Nanobody design against a Saganbacteria plasmid stabilization protein

The target is a plasmid stabilization protein from Saganbacteria, or possibly one domain of it, with this sequence: MIYFFKPSFKRLFKKLQALKRDQVLEAIEALKIVLESKKSIEGLGLKLLSNNIWEIRSSLKDRIIFTFDDEIITFVLVGNHDEVKRYLKNL

The binder is a 122-residue nanobody that starts as: QVQLQESGGGLVQAGGSLRLSCAAAGRTFSLYLMGWFRQAPGKEREFVGTMERLGGRTYYADSVKGRFIISRDNAKNTVYLQMNSLKPEDTAVYYCAADELPVFREEQIDYWGQGTQVTVSS

Computed backbone of the complex, before any changes:
Amino acid sequence: MIYFFKPSFKRLFKKLQALKRDQVLEAIEALKIVLESKKSIEGLGLKLLSNNIWEIRSSLKDRIIFTFDDEIITFVLVGNHDEVKRYLKNL
Amino acid sequence: QVQLQESGGGLVQAGGSLRLSCAAAGRTFSLYLMGWFRQAPGKEREFVGTMERLGGRTYYADSVKGRFIISRDNAKNTVYLQMNSLKPEDTAVYYCAADELPVFREEQIDYWGQGTQVTVSS
């Protein structure tokens, strides 16, 4: 697996409070375990949204959006329900 | 918002050891990845090794495995590179690197030190 972070993701991540940053990092680590070891992880909320666009949860309200294509994972966005919905509309 | 300062470079004979330090200042508790790259004269900068905050996982280039050891002191916001069994091929400028995310790609790393010269004489 090759992991990339778009500038959009890094910008949003840097604006998060410390607790939320830690939750995002833990969710990314859990995703890496799922993808590389094929073990399930409870509470991750891995969900296909469209074609190659996926979601996991970092908390009850926050989500991480990434694309997954040909062993390449690209993190695009971290945000709440409304922010994710807005992103999907602009596809 | 993060500044990195390397120290500990110098001249050492082949077979010797050297320890590099990299102190971080600024918003340092947010640093997830800390590590080292190096660049020999006339060559592209290459990965040496990194250490993640969560799980303490380390990653090393094949050329340094078993000889170099990365350690981290989170209380001092400092990463170390213990270089053992040094070879002339290890001669390079060593750069401290850090990021707030678990990146492995040089082009995605946000924070870099200015470099410290390591010269290994035969």
């Amino acid at each position: 697996m090759i992991y990339f972070f778009k500038p959009s993701f890094k910008r949003l991540f840097k604006k998060l409070q410390a607790l939320k940053r830690d939750q995002v990092l833990e969710a990314i680590e859990a995703l890496k375990i799922v993808l590389e070891s094929k073990k399930s992880i409870e509470g991750l909320g891995l969900k296909l949204l469209s074609n190659n666009i996926w979601e996991i949860r970092s908390s009850l309200k926050d989500r991480i959006i990434f694309t997954f294509d040909d062993e390449i994972i690209t993190f695009v966005l971290v945000g709440n329900h409304d922010e994710v919905k807005r992103y999907l509309k602009n596809l | 918002q993060v500044q990195l300062q390397e120290s500990g470079g110098g001249l050492v004979q082949a077979g010797g050891s050297l320890r590099l330090s990299c102190a971080a200042a600024g918003r340092t508790f947010s640093l997830y990845l800390m590590g080292w790259f190096r660049q020999a004269p006339g060559k592209e900068r290459e990965f040496v090794g990194t250490m993640e905050r969560l799980g303490g996982r380390t990653y090393y280039a094949d050329s340094v495995k078993g000889r170099f050891i990365i350690s981290r002191d989170n209380a001092k916001n400092t990463v170390y590179l213990q270089m053992n069994s040094l070879k002339p091929e290890d001669t390079a400028v060593y750069y401290c690197a850090a990021d707030e995310l678990p990146v492995f790609r040089e082009e995605q790393i946000d924070y870099w030190g200015q470099g410290t010269q390591v010269t290994v004489s035969s």

The site on the target comprises a largely aromatic strand (I2 to F5), a helical stretch bearing F9, K10, F13 and K14, and a helical face from R21 to E36, where L25 lies among charged side chains. Numbering is sequential along each chain and follows no antibody scheme.

All structures and binding effects here are computed predictions, not laboratory measurements. Each variant is made from, and compared with, the parent sequence, meaning the best design up to that point.

The first variant, R105->Y, alters a CDR3 arginine that rests against target F4. With this change, predicted binding weakens sharply. The model cannot place the variant reliably, so there are no new contacts to explain the loss.

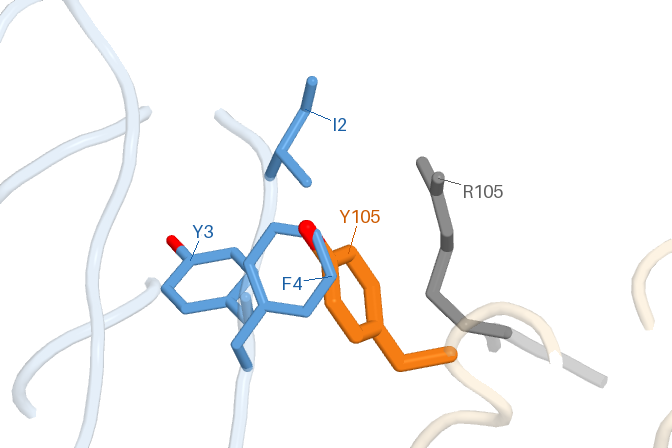
R105->Y laid onto the parent's pose, with the old side chain gray, the new one orange, and target I2, Y3 and F4 blue. Each close-up shows one of several predicted models, with close polar atoms joined by dashes; the discussion ignores those that don't recur across predictions.

Q108->L replaces a CDR3 glutamine that lies against target F4 and F5, hydrogen bonds to the F5 backbone, and uses its own backbone to bond with target K10. From what the model says, the change likely diminishes binding. No dependable pose emerges, but a leucine side chain cannot hydrogen bond to the target strand, which may account for the drop.

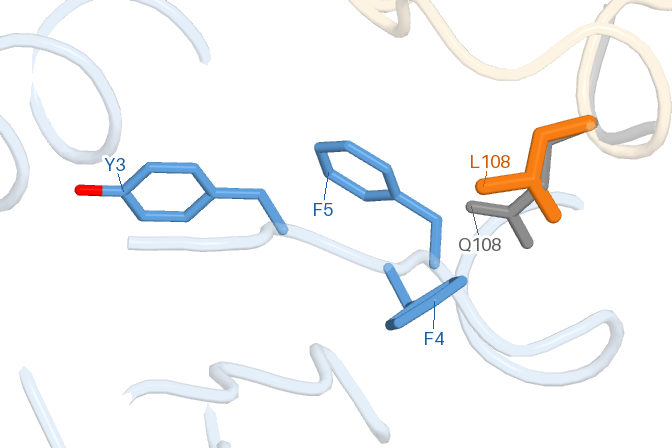
Q108->L laid onto the parent's pose, beside target Y3, F4 and F5.

S30->R changes a CDR1 serine that only grazes target R21. Once it is made, the binder is expected to grip the target about as tightly as the parent sequence does, and the change is not kept. The arginine forms a salt bridge with target D22, perhaps gaining no more than it costs to desolvate and immobilize a long side chain.

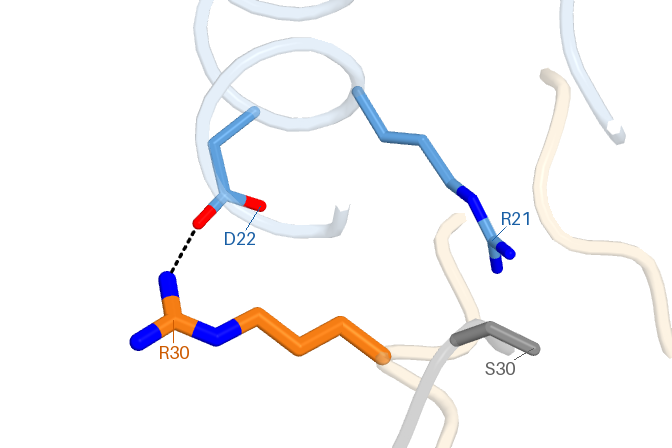
S30->R with target R21 and D22.

In CDR2, L54->F replaces a leucine lying across target L25 and E26. For this variant, the computed affinity holds steady, and the parent sequence stays. The ring settles on target E29 instead, in what looks like an even trade.

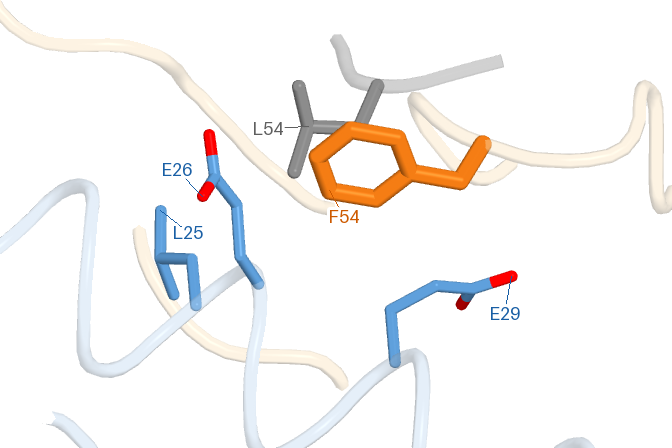
L54->F with target L25, E26 and E29.

Y32->S shrinks a CDR1 tyrosine that leans on target L25. Relative to the parent sequence, it makes the nanobody a far better predicted binder, and it is carried forward. The serine hardly reaches L25, but binder L54 now meets target E29, binder R57 meets target K32, and binder E100 forms a salt bridge with target R21. Binder R27 no longer sits near the like charge of target R21, while some packing on target K14 and F5 is lost. The bulky ring may have kept the loops from seating well.

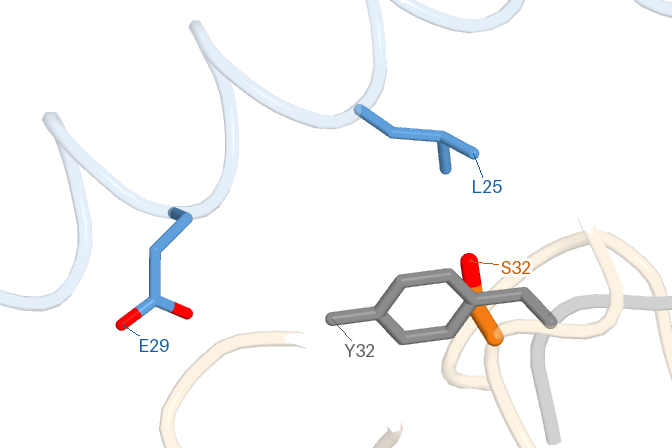
Y32->S with target L25 and E29.

R105->I puts a branched hydrophobic residue in place of the CDR3 arginine on target F4. With this change, modelled binding weakens. Isoleucine still touches F4, and binder V103 regains target F5, so lost packing is no explanation. The arginine's charge or reach may matter.

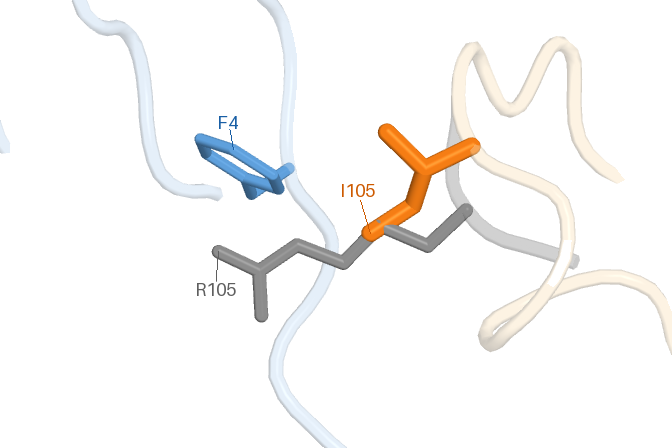
R105->I with target F4.

G55->V adds a side chain to a CDR2 glycine that just brushes target E29. According to the model, it likely diminishes binding greatly. Valine presses on E29, and although contacts appear elsewhere, binder L54 leaves that residue and binder R57 leaves target K32. The loop may need glycine's small size or backbone freedom.

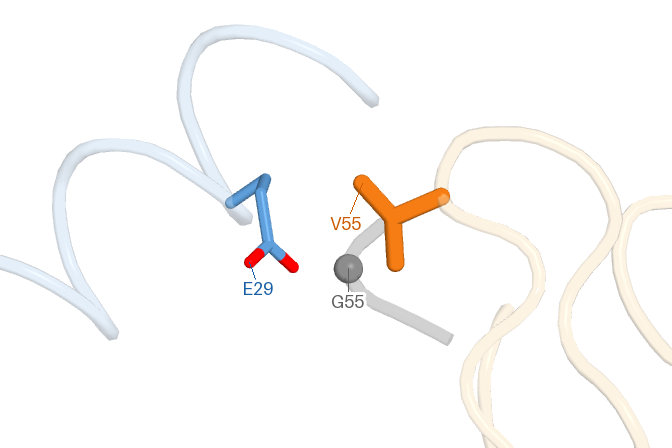
G55->V with target E29.

S30->N alters the CDR1 serine, which in this parent sequence hydrogen bonds to target D22. Once the change is made, the binder is predicted to hold the target more loosely. Asparagine keeps the bond and adds contact with target L25, so the contacts leave the decline unexplained.

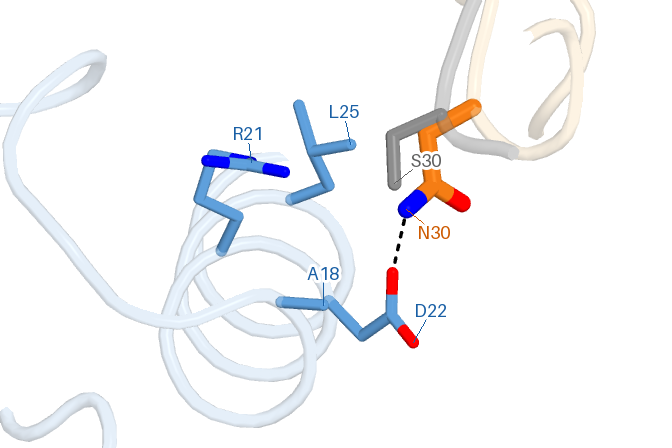
S30->N with target A18, R21, D22 and L25.

L54->K puts a positive charge where the CDR2 leucine spans target L25, E26 and E29. For this variant, the predicted affinity declines steeply. Lysine retains only E29 and forms no salt bridge despite its acidic surroundings. Phenylalanine had the same reduced footprint at no cost in an earlier parent, so lost hydrophobic character is the likelier cause.

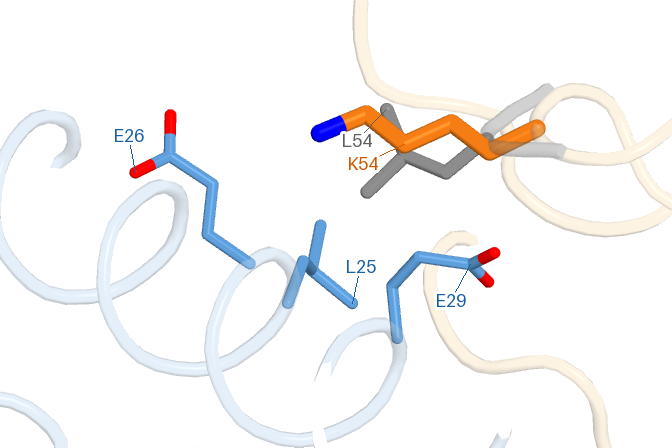
L54->K with target L25, E26 and E29.

F104->Q exchanges a CDR3 phenylalanine, in contact with target F4, for a polar amide. Relative to the parent sequence, this makes the nanobody a better binder in the model, and it is kept alongside S32. Glutamine lies against target Y3 and hydrogen bonds to its backbone. Binder V103 picks up target F5, while binder E100 loses target F13. The strand's backbone offers polar partners that a phenyl ring cannot use, which plausibly explains the gain.

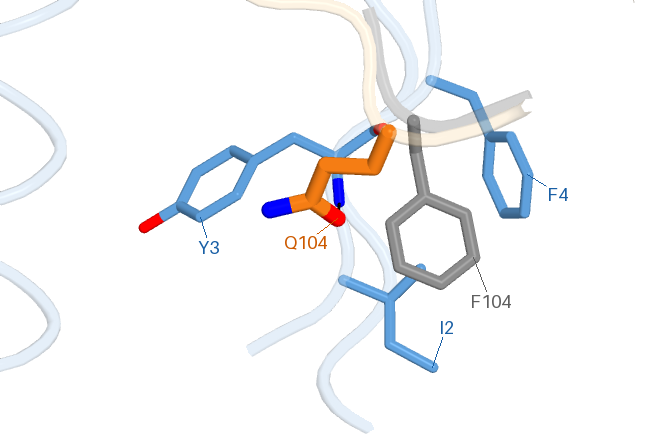
F104->Q with target I2, Y3 and F4.

L54->R and G55->Q come together in CDR2, where the leucine covers target L25, E26 and E29 and the glycine skims E29. With both changes, predicted binding weakens. Arginine keeps the leucine's contacts and adds salt bridges to target D22 and E26, and glutamine rests on E29. Losing the hydrophobic residue or the glycine may outweigh these additions, but the effects cannot be separated.

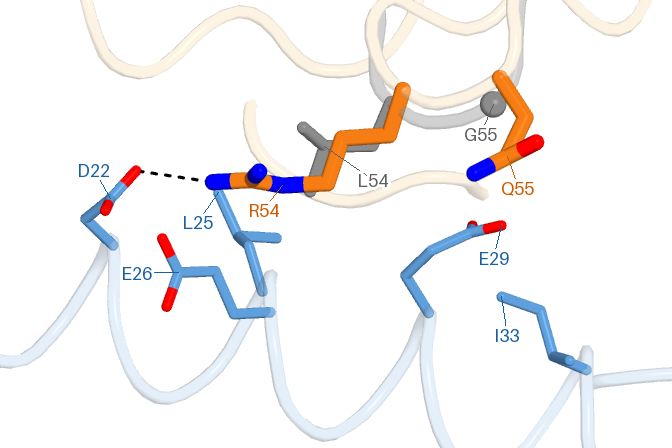
L54->R and G55->Q with target D22, L25, E26, E29 and I33.

L54->I swaps the same leucine, on target L25, E26 and E29, for its isomer. From what the model says, this likely has no real effect on binding, and the parent sequence keeps leucine. Isoleucine covers the same residues, as might be expected of so similar a side chain. Added contacts elsewhere, including a salt bridge from binder R53 to target D22, bring no clear benefit.

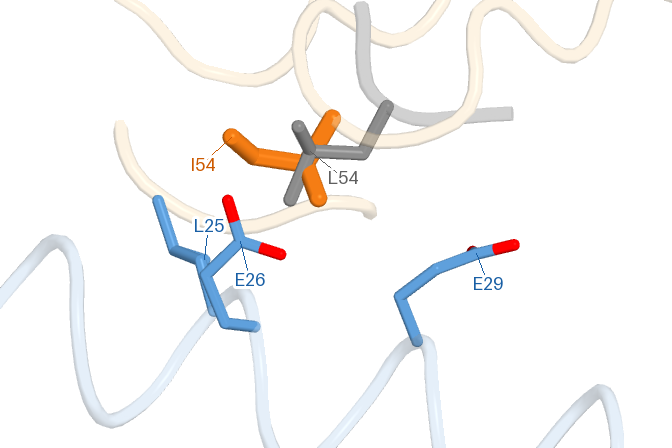
L54->I with target L25, E26 and E29.

R57->T is paired with L101->I. The CDR2 arginine forms a salt bridge with target E29 near the like charge of target K32, and the CDR3 leucine nestles among target F5, F9, K10 and F13. Once both are changed, the binder is expected to grip far more loosely than the parent sequence. Threonine finds no lasting contact, whereas isoleucine keeps the leucine's neighbors. The lost salt bridge is a plausible cause, though a poorer fit of isoleucine could also contribute.

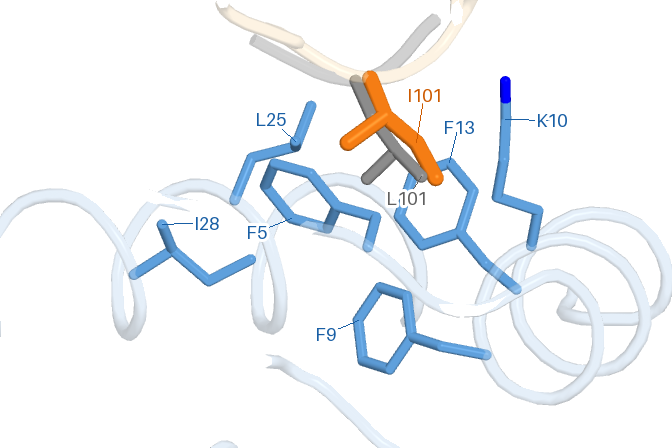
L101->I with target F5, F9, K10, F13, L25 and I28.

L54->M and G55->L replace the CDR2 leucine on target L25, E26 and E29 and the glycine at the edge of E29. For this variant, the computed affinity declines. Methionine holds only E26, and the new leucine scarcely reaches target E29 and I33. The added bulk seems to fit this helix less well, though neither change is isolated.

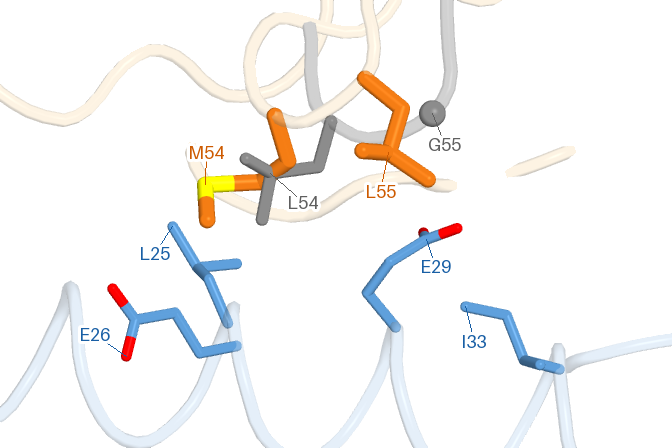
L54->M and G55->L with target L25, E26, E29 and I33.

G55->R and Q104->F change the CDR2 glycine beside target E29 and the CDR3 glutamine bonded to the backbone of target Y3. Relative to the parent sequence, they make the nanobody a much poorer predicted binder. Arginine forms salt bridges with target E26 and E29, while phenylalanine has no stable contact. Giving up the backbone bond and the glycine probably both hurt, in line with the earlier single changes.

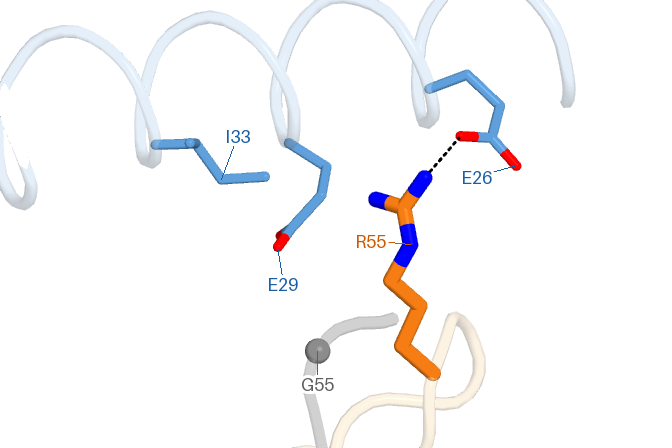
G55->R with target E26, E29 and I33.

L101->N places a polar residue where the CDR3 leucine sits among target F5, F9, K10 and F13. With this change, modelled binding weakens drastically. No trustworthy pose results, but an amide is presumably a poor substitute for leucine in a pocket lined with aromatic rings.

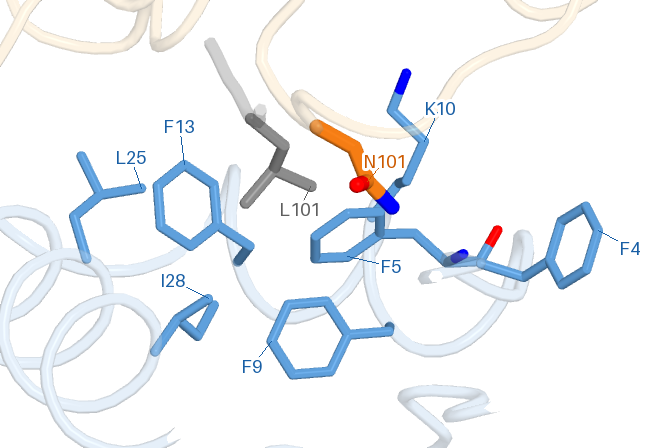
L101->N laid onto the parent's pose, with target F4, F5, F9, K10, F13, L25 and I28.

S32->D and L54->I alter the CDR1 serine that hardly meets target L25 and the CDR2 leucine on target L25, E26 and E29. By the model's account, the pair likely enhances binding, and both enter the parent sequence. Aspartate lies against L25 and isoleucine keeps the leucine's contacts. Binder R53 forms a salt bridge with target D22, and binder R57 and E100 gain packing on target E29 and F13, respectively. Since L54->I alone is neutral, the aspartate probably supplies the gain, by itself or together with isoleucine. Why is unclear, as most of these contacts also appear with L54->I alone.

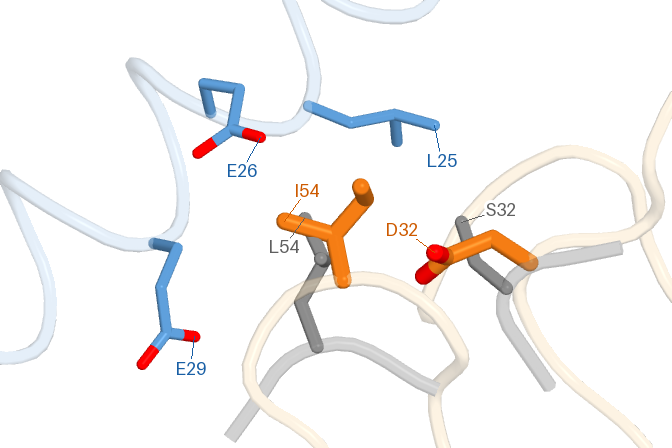
S32->D and L54->I with target L25, E26 and E29.

V103->L and Q104->W enlarge adjacent CDR3 residues, the valine on target F5 and the glutamine bonded to target Y3. Once they are made, the predicted grip is much looser than that of the parent sequence. Leucine still meets F5, but tryptophan only brushes Y3 and makes no backbone bond. That loss is a likely reason, although the larger leucine may share the blame.

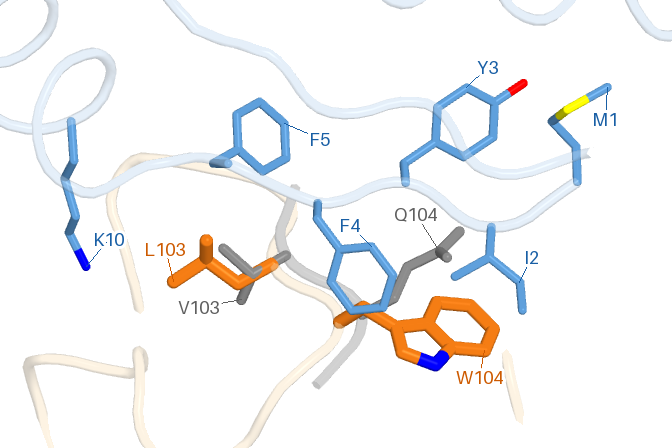
V103->L and Q104->W with target M1, I2, Y3, F4, F5 and K10.

I54->L and R57->N both fall in CDR2. The isoleucine covers target L25, E26 and E29, and the arginine lies along target E29 and K32, with salt bridges to target E29 and E36. For this variant, the modelled affinity declines. Leucine keeps L25 and E26, while asparagine makes only glancing contact with E29. Leucine and isoleucine were interchangeable in an earlier parent, which points to the lost salt bridges.

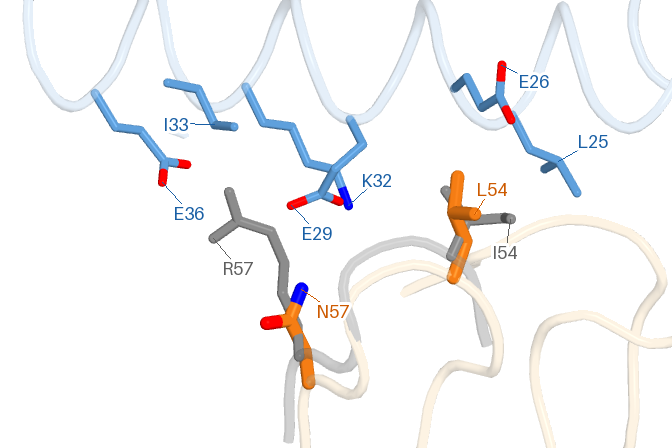
I54->L and R57->N with target L25, E26, E29, K32, I33 and E36.

The best design overall carries Y32->D, L54->I and F104->Q. Its interface is modelled with confidence, and it is predicted to bind far better than the starting nanobody. Its sequence is: QVQLQESGGGLVQAGGSLRLSCAAAGRTFSLDLMGWFRQAPGKEREFVGTMERIGGRTYYADSVKGRFIISRDNAKNTVYLQMNSLKPEDTAVYYCAADELPVQREEQIDYWGQGTQVTVSS

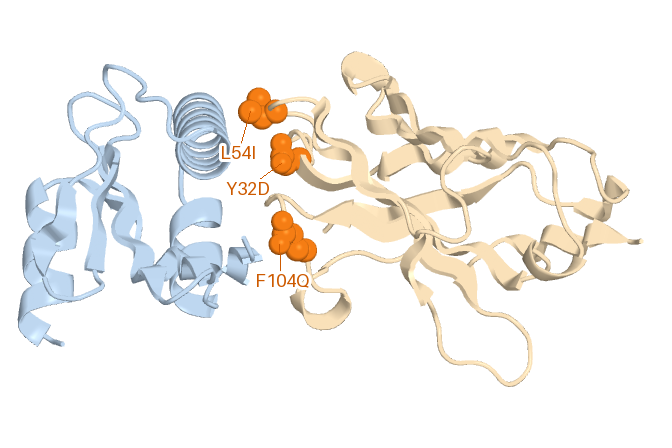
The final complex, with the target pale blue, the binder pale orange, and side chains that differ from the start as orange spheres.

Against this target, the predictions favor a CDR3 that combines hydrophobic packing with hydrogen bonds to the strand's backbone. Binder L101 fills the pocket formed by target F5, F9, K10 and F13, with binder P102 and V103 also on F5. Glutamines at binder positions 104 and 108 bond to the backbone of target Y3 and F5, and arginine is preferred to tyrosine or isoleucine at 105. Binder D99 and D110 pair with target K10, and D110 with target K14 too, though no variant tests them.

On the helical face, the predictions favor a small residue at binder position 32, with aspartate apparently best of those tried, a hydrophobic residue such as isoleucine or leucine at 54, glycine at 55, and arginine at 57 to reach target E29 and E36. In the binder they disfavor tyrosine at 32, asparagine at 30 or 101, aromatic rings at 104, and positive charge at 54. Extra salt bridges to the acidic helix are no assurance of better predicted binding, since no variant that adds arginine at binder position 30, 54 or 55 improves on its parent sequence.